Side-chain swaps in a nanobody designed against Wag31

The target is the cell wall synthesis protein Wag31 from Microbacteriaceae: MRSDDVLKEQFRQTKYSIGYDQQEVDSFLDRVVDTLRSYEAGDNPENLLTAKNVQTVQFASTRYREGYDPQEVDHLLDRLTVAFEALERDN

The starting nanobody, numbered sequentially along its chain, is: EVQLVESGGGLVQPGRSLTLSCAASGFTVGTSPTGWYRQAPGKQRELVAAIMRRGTDYIDSVRGRFTISRDNAKNSIYLQMNSLRPEDTALYYCARLRPGDGYSEELNYWGQGTQVTVSS

The predicted pose of the binder on its target:
């Protein structure tokens, strides 16, 4: 999974149900993109996100305001966890 | 078929505790947003607590007193209710909070409810 693929992801917004806070999800995905770009460039900076960080991240919830669909966010993060595990194994 | 079975309600004095249980079948609680609603007489049903894979939420009036949790092995969710007050008196429902495609029109499945009565 490439950094550009993550940048193109869009999530269904929640309407009357609970969701994940959009700013927290977006901020975490910015860090995901930065980590992916480091691997793509062949850099090895300190403080890369790990597969464990992606697997275990928590978000504030939303209600009575717009949030992201939790299952769509979770599905992307599951794919990212696998991708990060592979990158960590190969580097 | 989705089924939700609540238990653990009862009559208790103010300040006491109860644990509500919800056994789910027909879906996986670990991957589906689920929660507890309550309905007091003459009032609208309201979300009390919700649990998602990556987060939980509570209404302000129960925050710090109620704790939602799940047991994936038993496919169940729980509501620990501490420091109960008369205003917590309601019929409590377990619900699946379905996002659907992404928000399915069959949105919530409900159990029959379990009555919690807090009286002095």

Every structure and outcome here comes from a computational prediction, and none has been measured.

Q: What does the binder swap I59Y do to complex formation?

A: It is predicted to leave complex formation about the same. I59, in CDR2, only grazes the target's R63, and tyrosine finds no lasting contact, so there seems little to lose here. The starting sequence remains the working design.

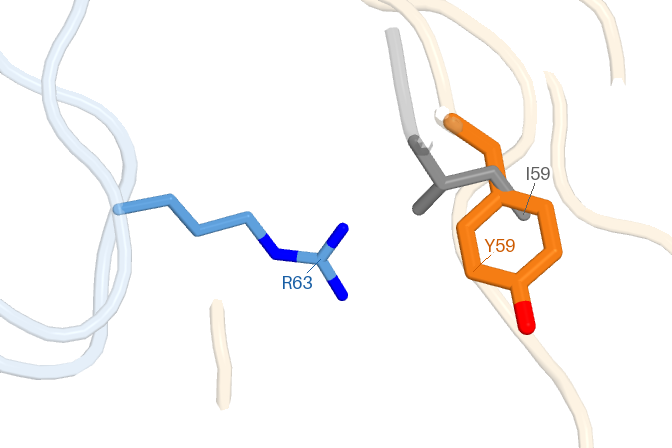
I59Y beside target R63, with the old side chain in gray, the new one in orange and the target in blue. Only one of the repeated predictions is pictured each time, with dashes for its possible hydrogen bonds; the text counts only contacts that most of the models share.

Q: Is D57T tolerated without loss of predicted affinity?

A: No, predicted affinity falls. The binder's D57, in CDR2, hydrogen bonds to and rests against target S61, and forms a salt bridge with target R63. Threonine has no charge to pair with that arginine and apparently offers nothing in exchange. The mutant cannot be placed reliably on the target.

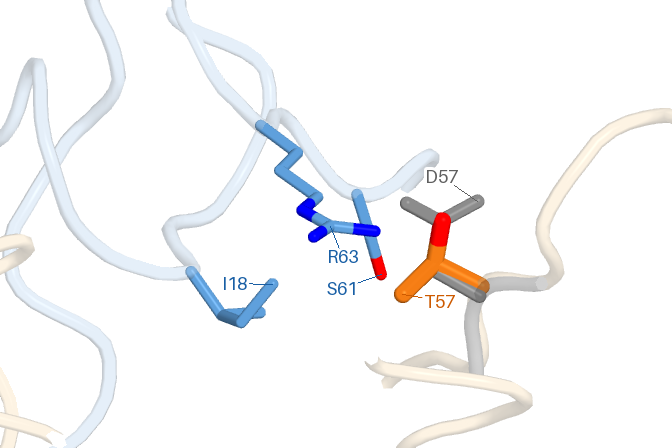
D57T with target residues I18, S61 and R63.

Q: Does M52R compromise recognition of the target?

A: Yes, recognition is predicted to suffer badly. M52 in CDR2 lies against the target's I18, G19, Y20, S61 and P70. This largely nonpolar patch suits a flexible, oily methionine, and burying a charge there is probably costly, though the arginine mutant's pose is too uncertain to show it.

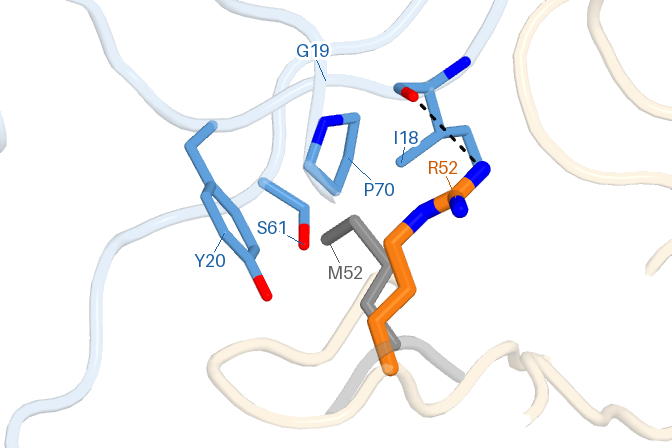
M52R among target residues I18, G19, Y20, S61 and P70.

Q: So if I introduce A50V and R54L, does binding go down?

A: Yes, predicted binding drops sharply, leaving no dependable pose. In CDR2, A50 only brushes target I18, but R54 is heavily engaged. It packs against the target's Y20, V57, Q58, F59 and L77, hydrogen bonds to the target backbone at V54, Q55 and V57, and pairs with target D74. Leucine cannot supply those polar side-chain contacts, a plausible cause, although the two swaps are not tested separately.

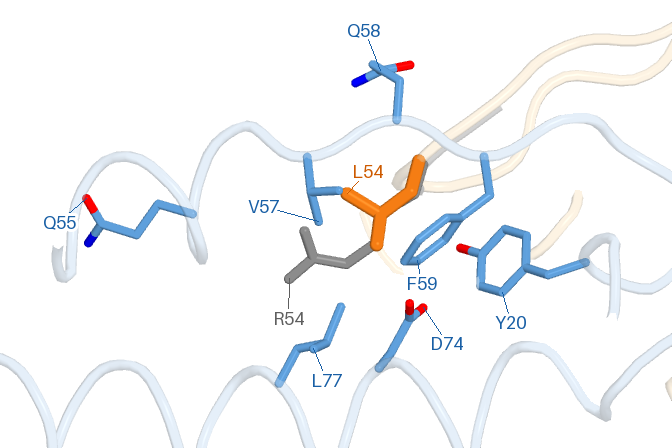
R54L with nearby target residues including Y20, F59, D74 and L77.

Q: Would the D101E mutant bind more weakly than the working design, or more strongly?

A: Probably neither; the two are predicted to be roughly equal. Both acids sit in CDR3 just within reach of target R12, and glutamate's extra length adds no firm contact. D101 stays.

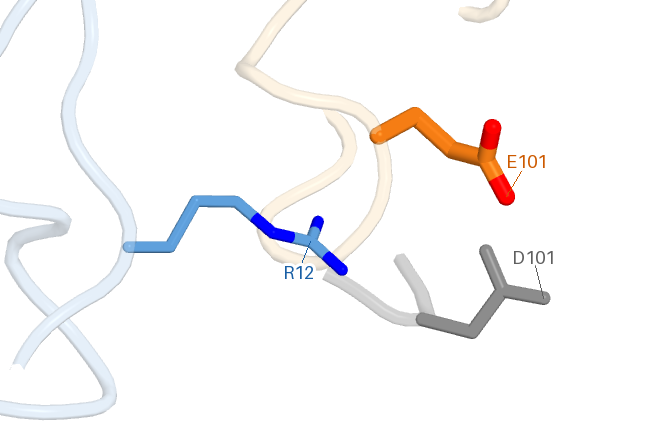
D101E near target R12, with the old binder laid onto the new pose.

Q: How does R54S affect complex formation?

A: Complex formation is predicted to be strongly disfavoured. Arginine lays its long chain along the target's Y20 and F59 and brings a positive charge to target D74. Serine lacks both reach and charge, which likely explains the loss, but its own contacts remain unresolved.

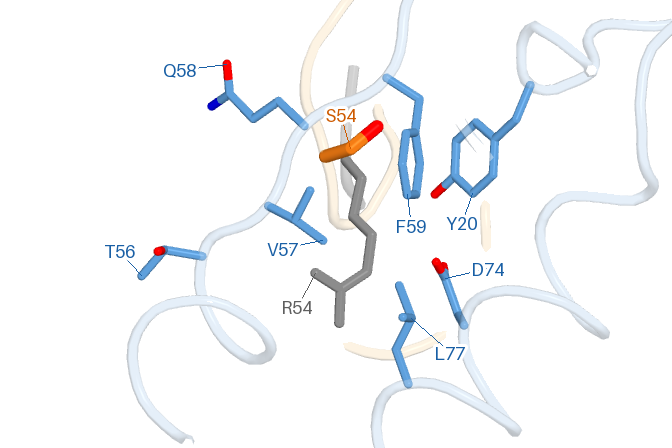
R54S with target residues including Y20, V57, F59 and D74.

Q: Can the binder take D57I without losing affinity?

A: No, it is expected to lose affinity, and its placement becomes uncertain. Isoleucine can make neither the side-chain hydrogen bond to target S61 nor the salt bridge to target R63. Like threonine, it branches close to the backbone, a shape that may pack too poorly here to compensate.

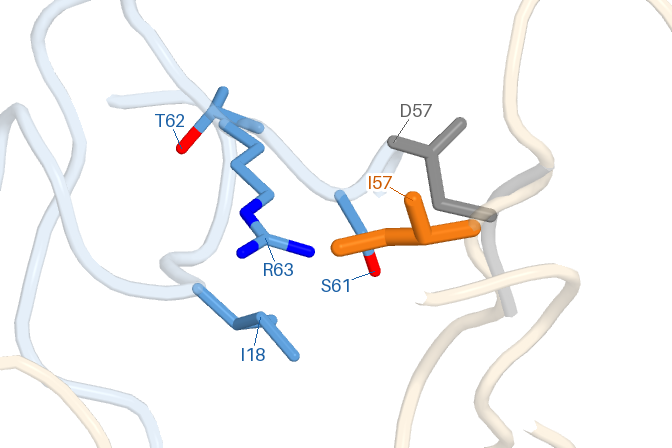
D57I with target residues I18, S61, T62 and R63.

Q: Does R54Y impair recognition?

A: Yes, modelled recognition is worse, though the drop is smaller than with serine. A ring might recover some of arginine's packing near the target's Y20 and L77, but it cannot form the salt bridge to target D74. Without a trustworthy pose, that remains a guess.

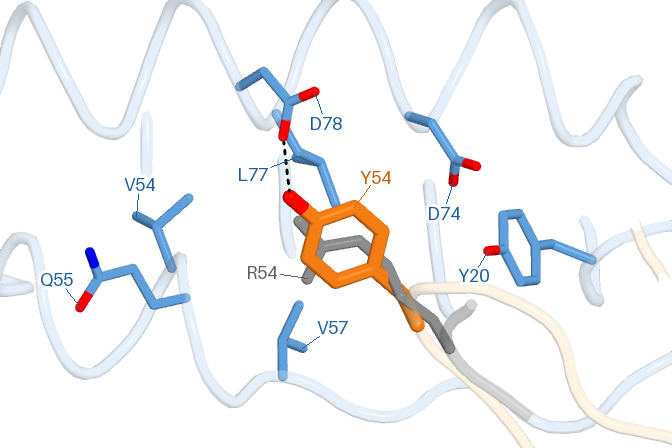
R54Y with target residues including Y20, D74, L77 and D78.

Q: If I make the T56I swap, does binding fall?

A: No, predicted binding holds steady. T56 in CDR2 hydrogen bonds to target S61 through its backbone, whereas I56 only skims that residue. Loosening the contact carries no evident cost, and the working design keeps T56.

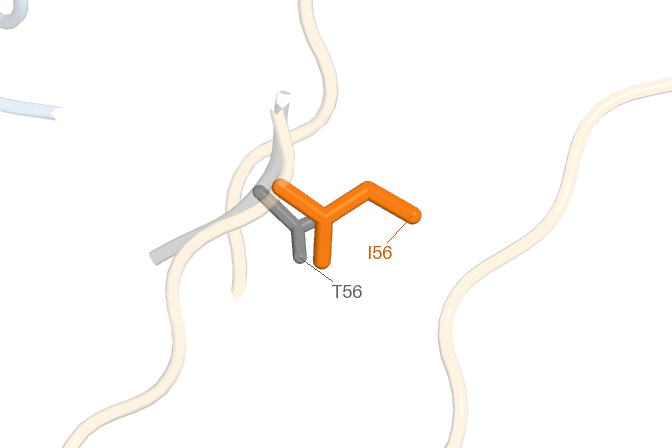
T56I, with no target residue close enough to be drawn.

Q: What is the outcome of D57Y for complex formation?

A: Complex formation is predicted to be favoured, and Y57 joins the working design. Tyrosine gives up aspartate's hydrogen bond and salt bridge, and instead lies against the target's I18 and R63. Its broad ring may span that surface as threonine and isoleucine cannot. The binder's L47 also reaches target I18, and its R54 gains a salt bridge to target D78 while losing a hydrogen bond to target V57. Binder M52 sheds some packing.

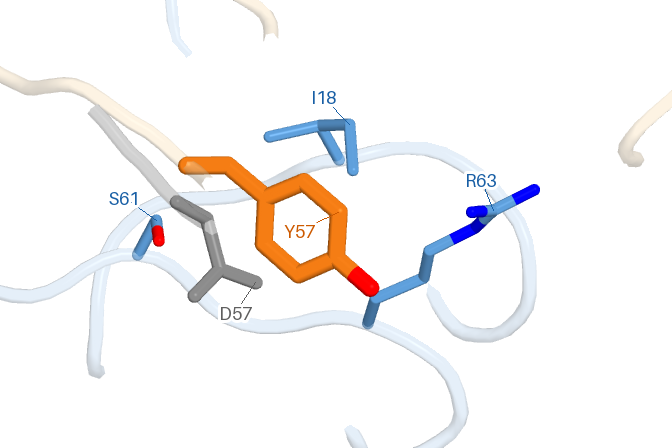
D57Y with target residues I18, S61 and R63.

Q: Is R54Q tolerated with affinity intact?

A: No, much of the predicted affinity is lost, and no clear docking position emerges. The binder's R54 now pairs with both D74 and D78 on a target helix. Glutamine can donate hydrogen bonds, but it is shorter and neutral, suggesting that polarity alone is not enough.

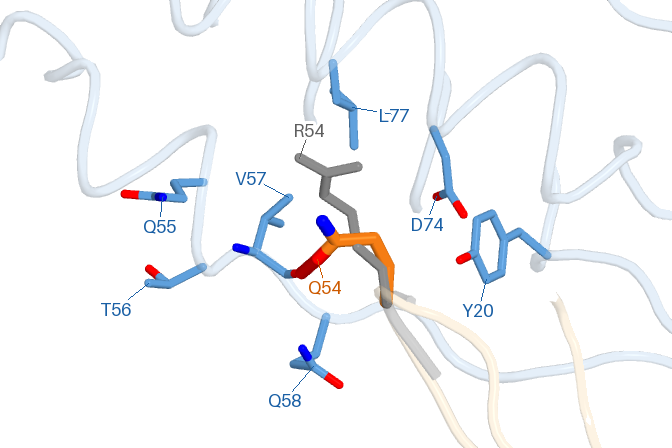
R54Q with target residues including Y20, Q55, D74 and L77.

Q: Does S32N compromise recognition?

A: No, recognition is predicted to be essentially unaffected. Either residue at this CDR1 position makes only glancing contact with target Q71. The binder's D101 gains hydrogen bonds to the target backbone at K15 and Y16, yet no clear benefit follows, and S32 stays.

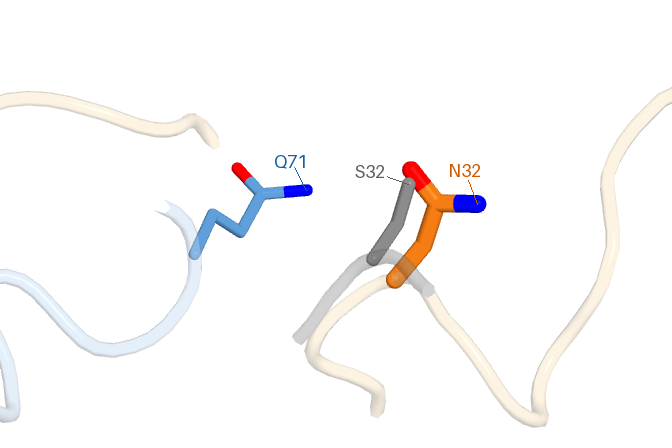
S32N beside target Q71.

Q: So if I introduce T56I with Y57 in place, does binding go down?

A: No, predicted binding goes up, and I56 enters the working design. Both residues make the same backbone hydrogen bond to target S61, so local contacts do not explain the gain. Farther off, binder D101 settles against the target's T14 and K15 and bonds to the K15 backbone, while binder L47 leaves target I18. A swap's effect can evidently depend on its neighbours.

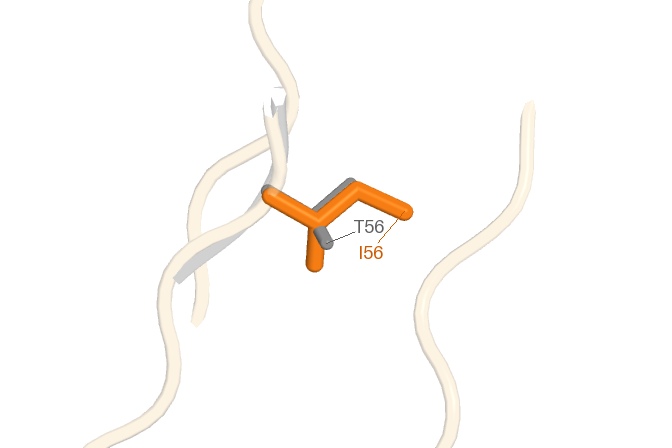
T56I in close-up, with no target residue near enough to show.

Q: Would the D101W mutant bind more weakly or more strongly than the working design?

A: More weakly, the prediction says. D101 nestles against the target loop at T14, K15 and Y16, hydrogen bonding to its backbone from K15 to S17 and to the S17 side chain. Tryptophan holds no stable contact and may be too bulky for the spot. New packing between binder Y103 and target Y16 does not make up the difference.

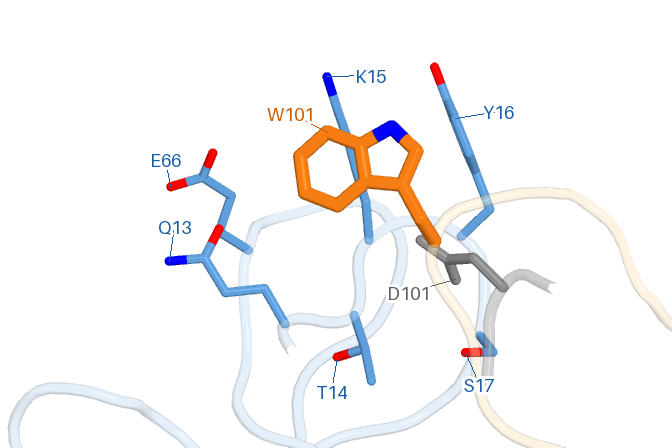
D101W with target residues including T14, K15, Y16 and S17.

Q: What do R54S and I56T together do to complex formation?

A: They are predicted to disfavour it. S54 keeps backbone hydrogen bonds and packing with the target's Y20 and F59, and hydrogen bonds to target D74, but arginine's salt bridges vanish. T56 retains the backbone bond to target S61. Binder R53 picks up the target's Q58, L77 and T81, while other binder contacts slip. Judging by the single mutants, both swaps may contribute.

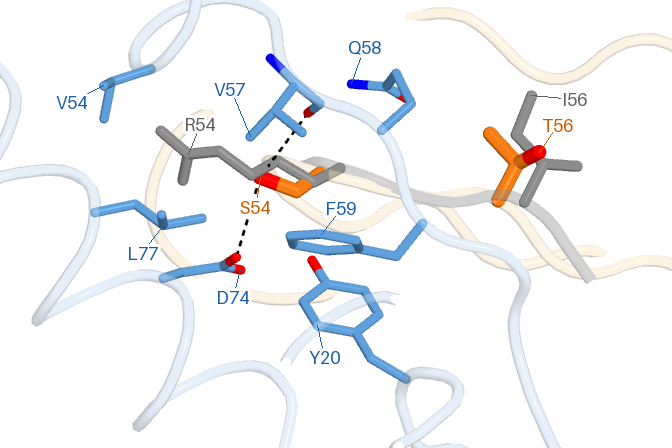
R54S and I56T with target residues including Y20, F59 and D74.

Q: Is G100M tolerated without loss of affinity?

A: No, computed affinity declines. G100 in CDR3 makes a backbone hydrogen bond to target S17, which methionine trades for a faint touch on target R12. Neighbouring D101 also loses its packing against the target's T14 and K15. Glycine's flexibility may be what lets this loop fit closely.

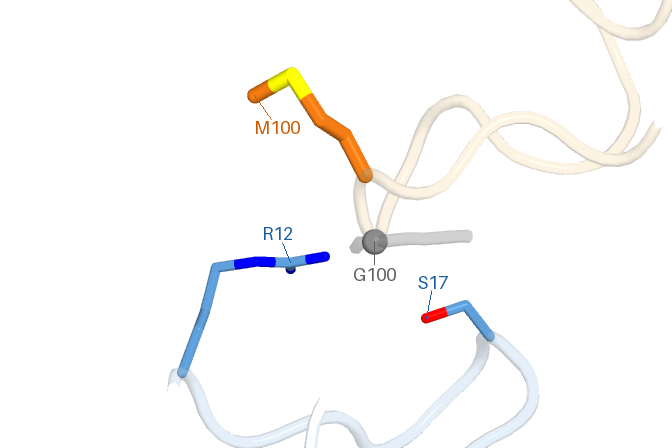
G100M with target residues R12 and S17.

Q: Do P33I and R53K together compromise recognition?

A: No, recognition is predicted to improve, and the working design takes both. In CDR1, P33 rests on target Q71, whereas I33 meets target P70, a natural nonpolar partner. In CDR2, K53 preserves arginine's salt bridge to target D78 and adds a backbone hydrogen bond to target Q58. The binder's L47 and P99 also gain packing against target I18 and Q71, respectively. Neither swap can be credited alone.

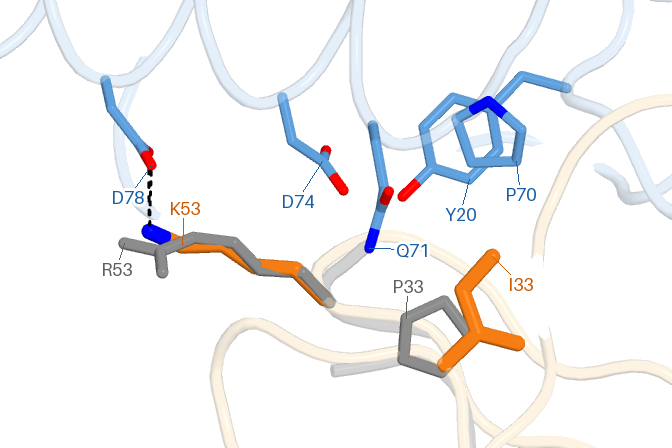
R53K and P33I with target residues Y20, P70, Q71, D74 and D78.

Q: If I introduce P99S and D101E, does binding drop?

A: No, it is expected to hold steady, and the working design is unchanged. In CDR3, S99 exchanges proline's packing on target Q71 for a hydrogen bond to target D69. E101 gives up aspartate's network with target T14 through S17 and merely grazes target R12, while binder Y103 gains contact with target S17. The gains may offset the losses, but the pair cannot establish that.

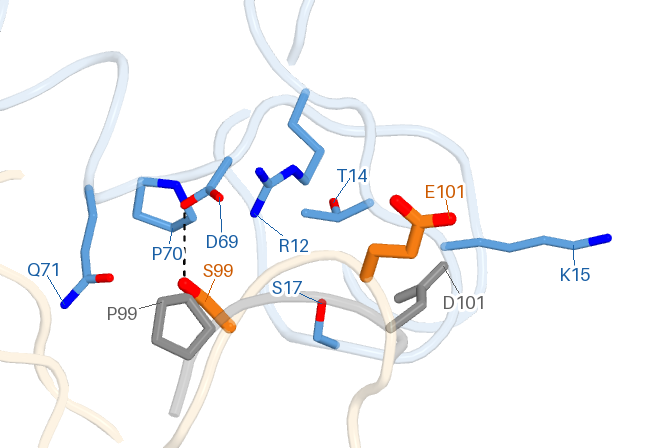
D101E and P99S with target residues including R12, S17, D69 and Q71.

The best design overall carries P33I, R53K, T56I and D57Y, ranks far above the start, and has a confidently predicted interface: EVQLVESGGGLVQPGRSLTLSCAASGFTVGTSITGWYRQAPGKQRELVAAIMKRGIYYIDSVRGRFTISRDNAKNSIYLQMNSLRPEDTALYYCARLRPGDGYSEELNYWGQGTQVTVSS

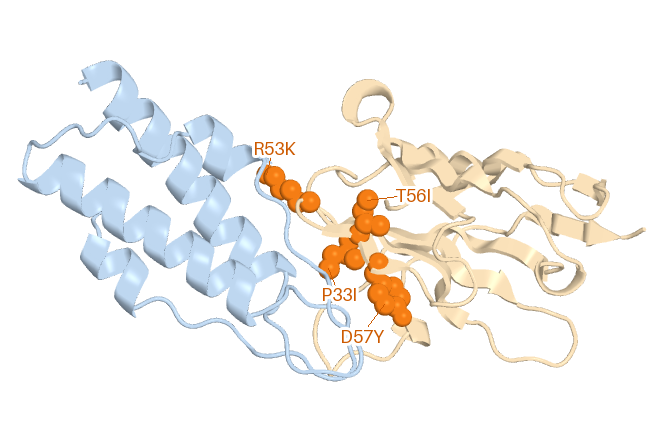
The final complex, with the target in pale blue, the binder in pale orange and side chains that differ from the start as orange spheres.

For this target, the predictions favour an interface built around CDR2. Binder position 54 wants arginine, which combines packing against target Y20 and F59, hydrogen bonds to the target backbone and salt bridges to target D74 and D78. A positive residue at 53 complements the same acidic helix. Methionine at 52 suits the target's I18, Y20 and P70, and tyrosine at 57 covers the target's I18, S61 and R63. Isoleucine is favoured at 56 once Y57 is present, and at 33 in combination with K53.

In CDR3, the predictions favour keeping glycine at 100 and aspartate at 101 against the target's T14 to S17 loop, although glutamate at 101 is tolerated alongside S99. They argue against bulky replacements at those two positions, arginine at 52, threonine or isoleucine at 57, and every tested replacement for the binder's R54.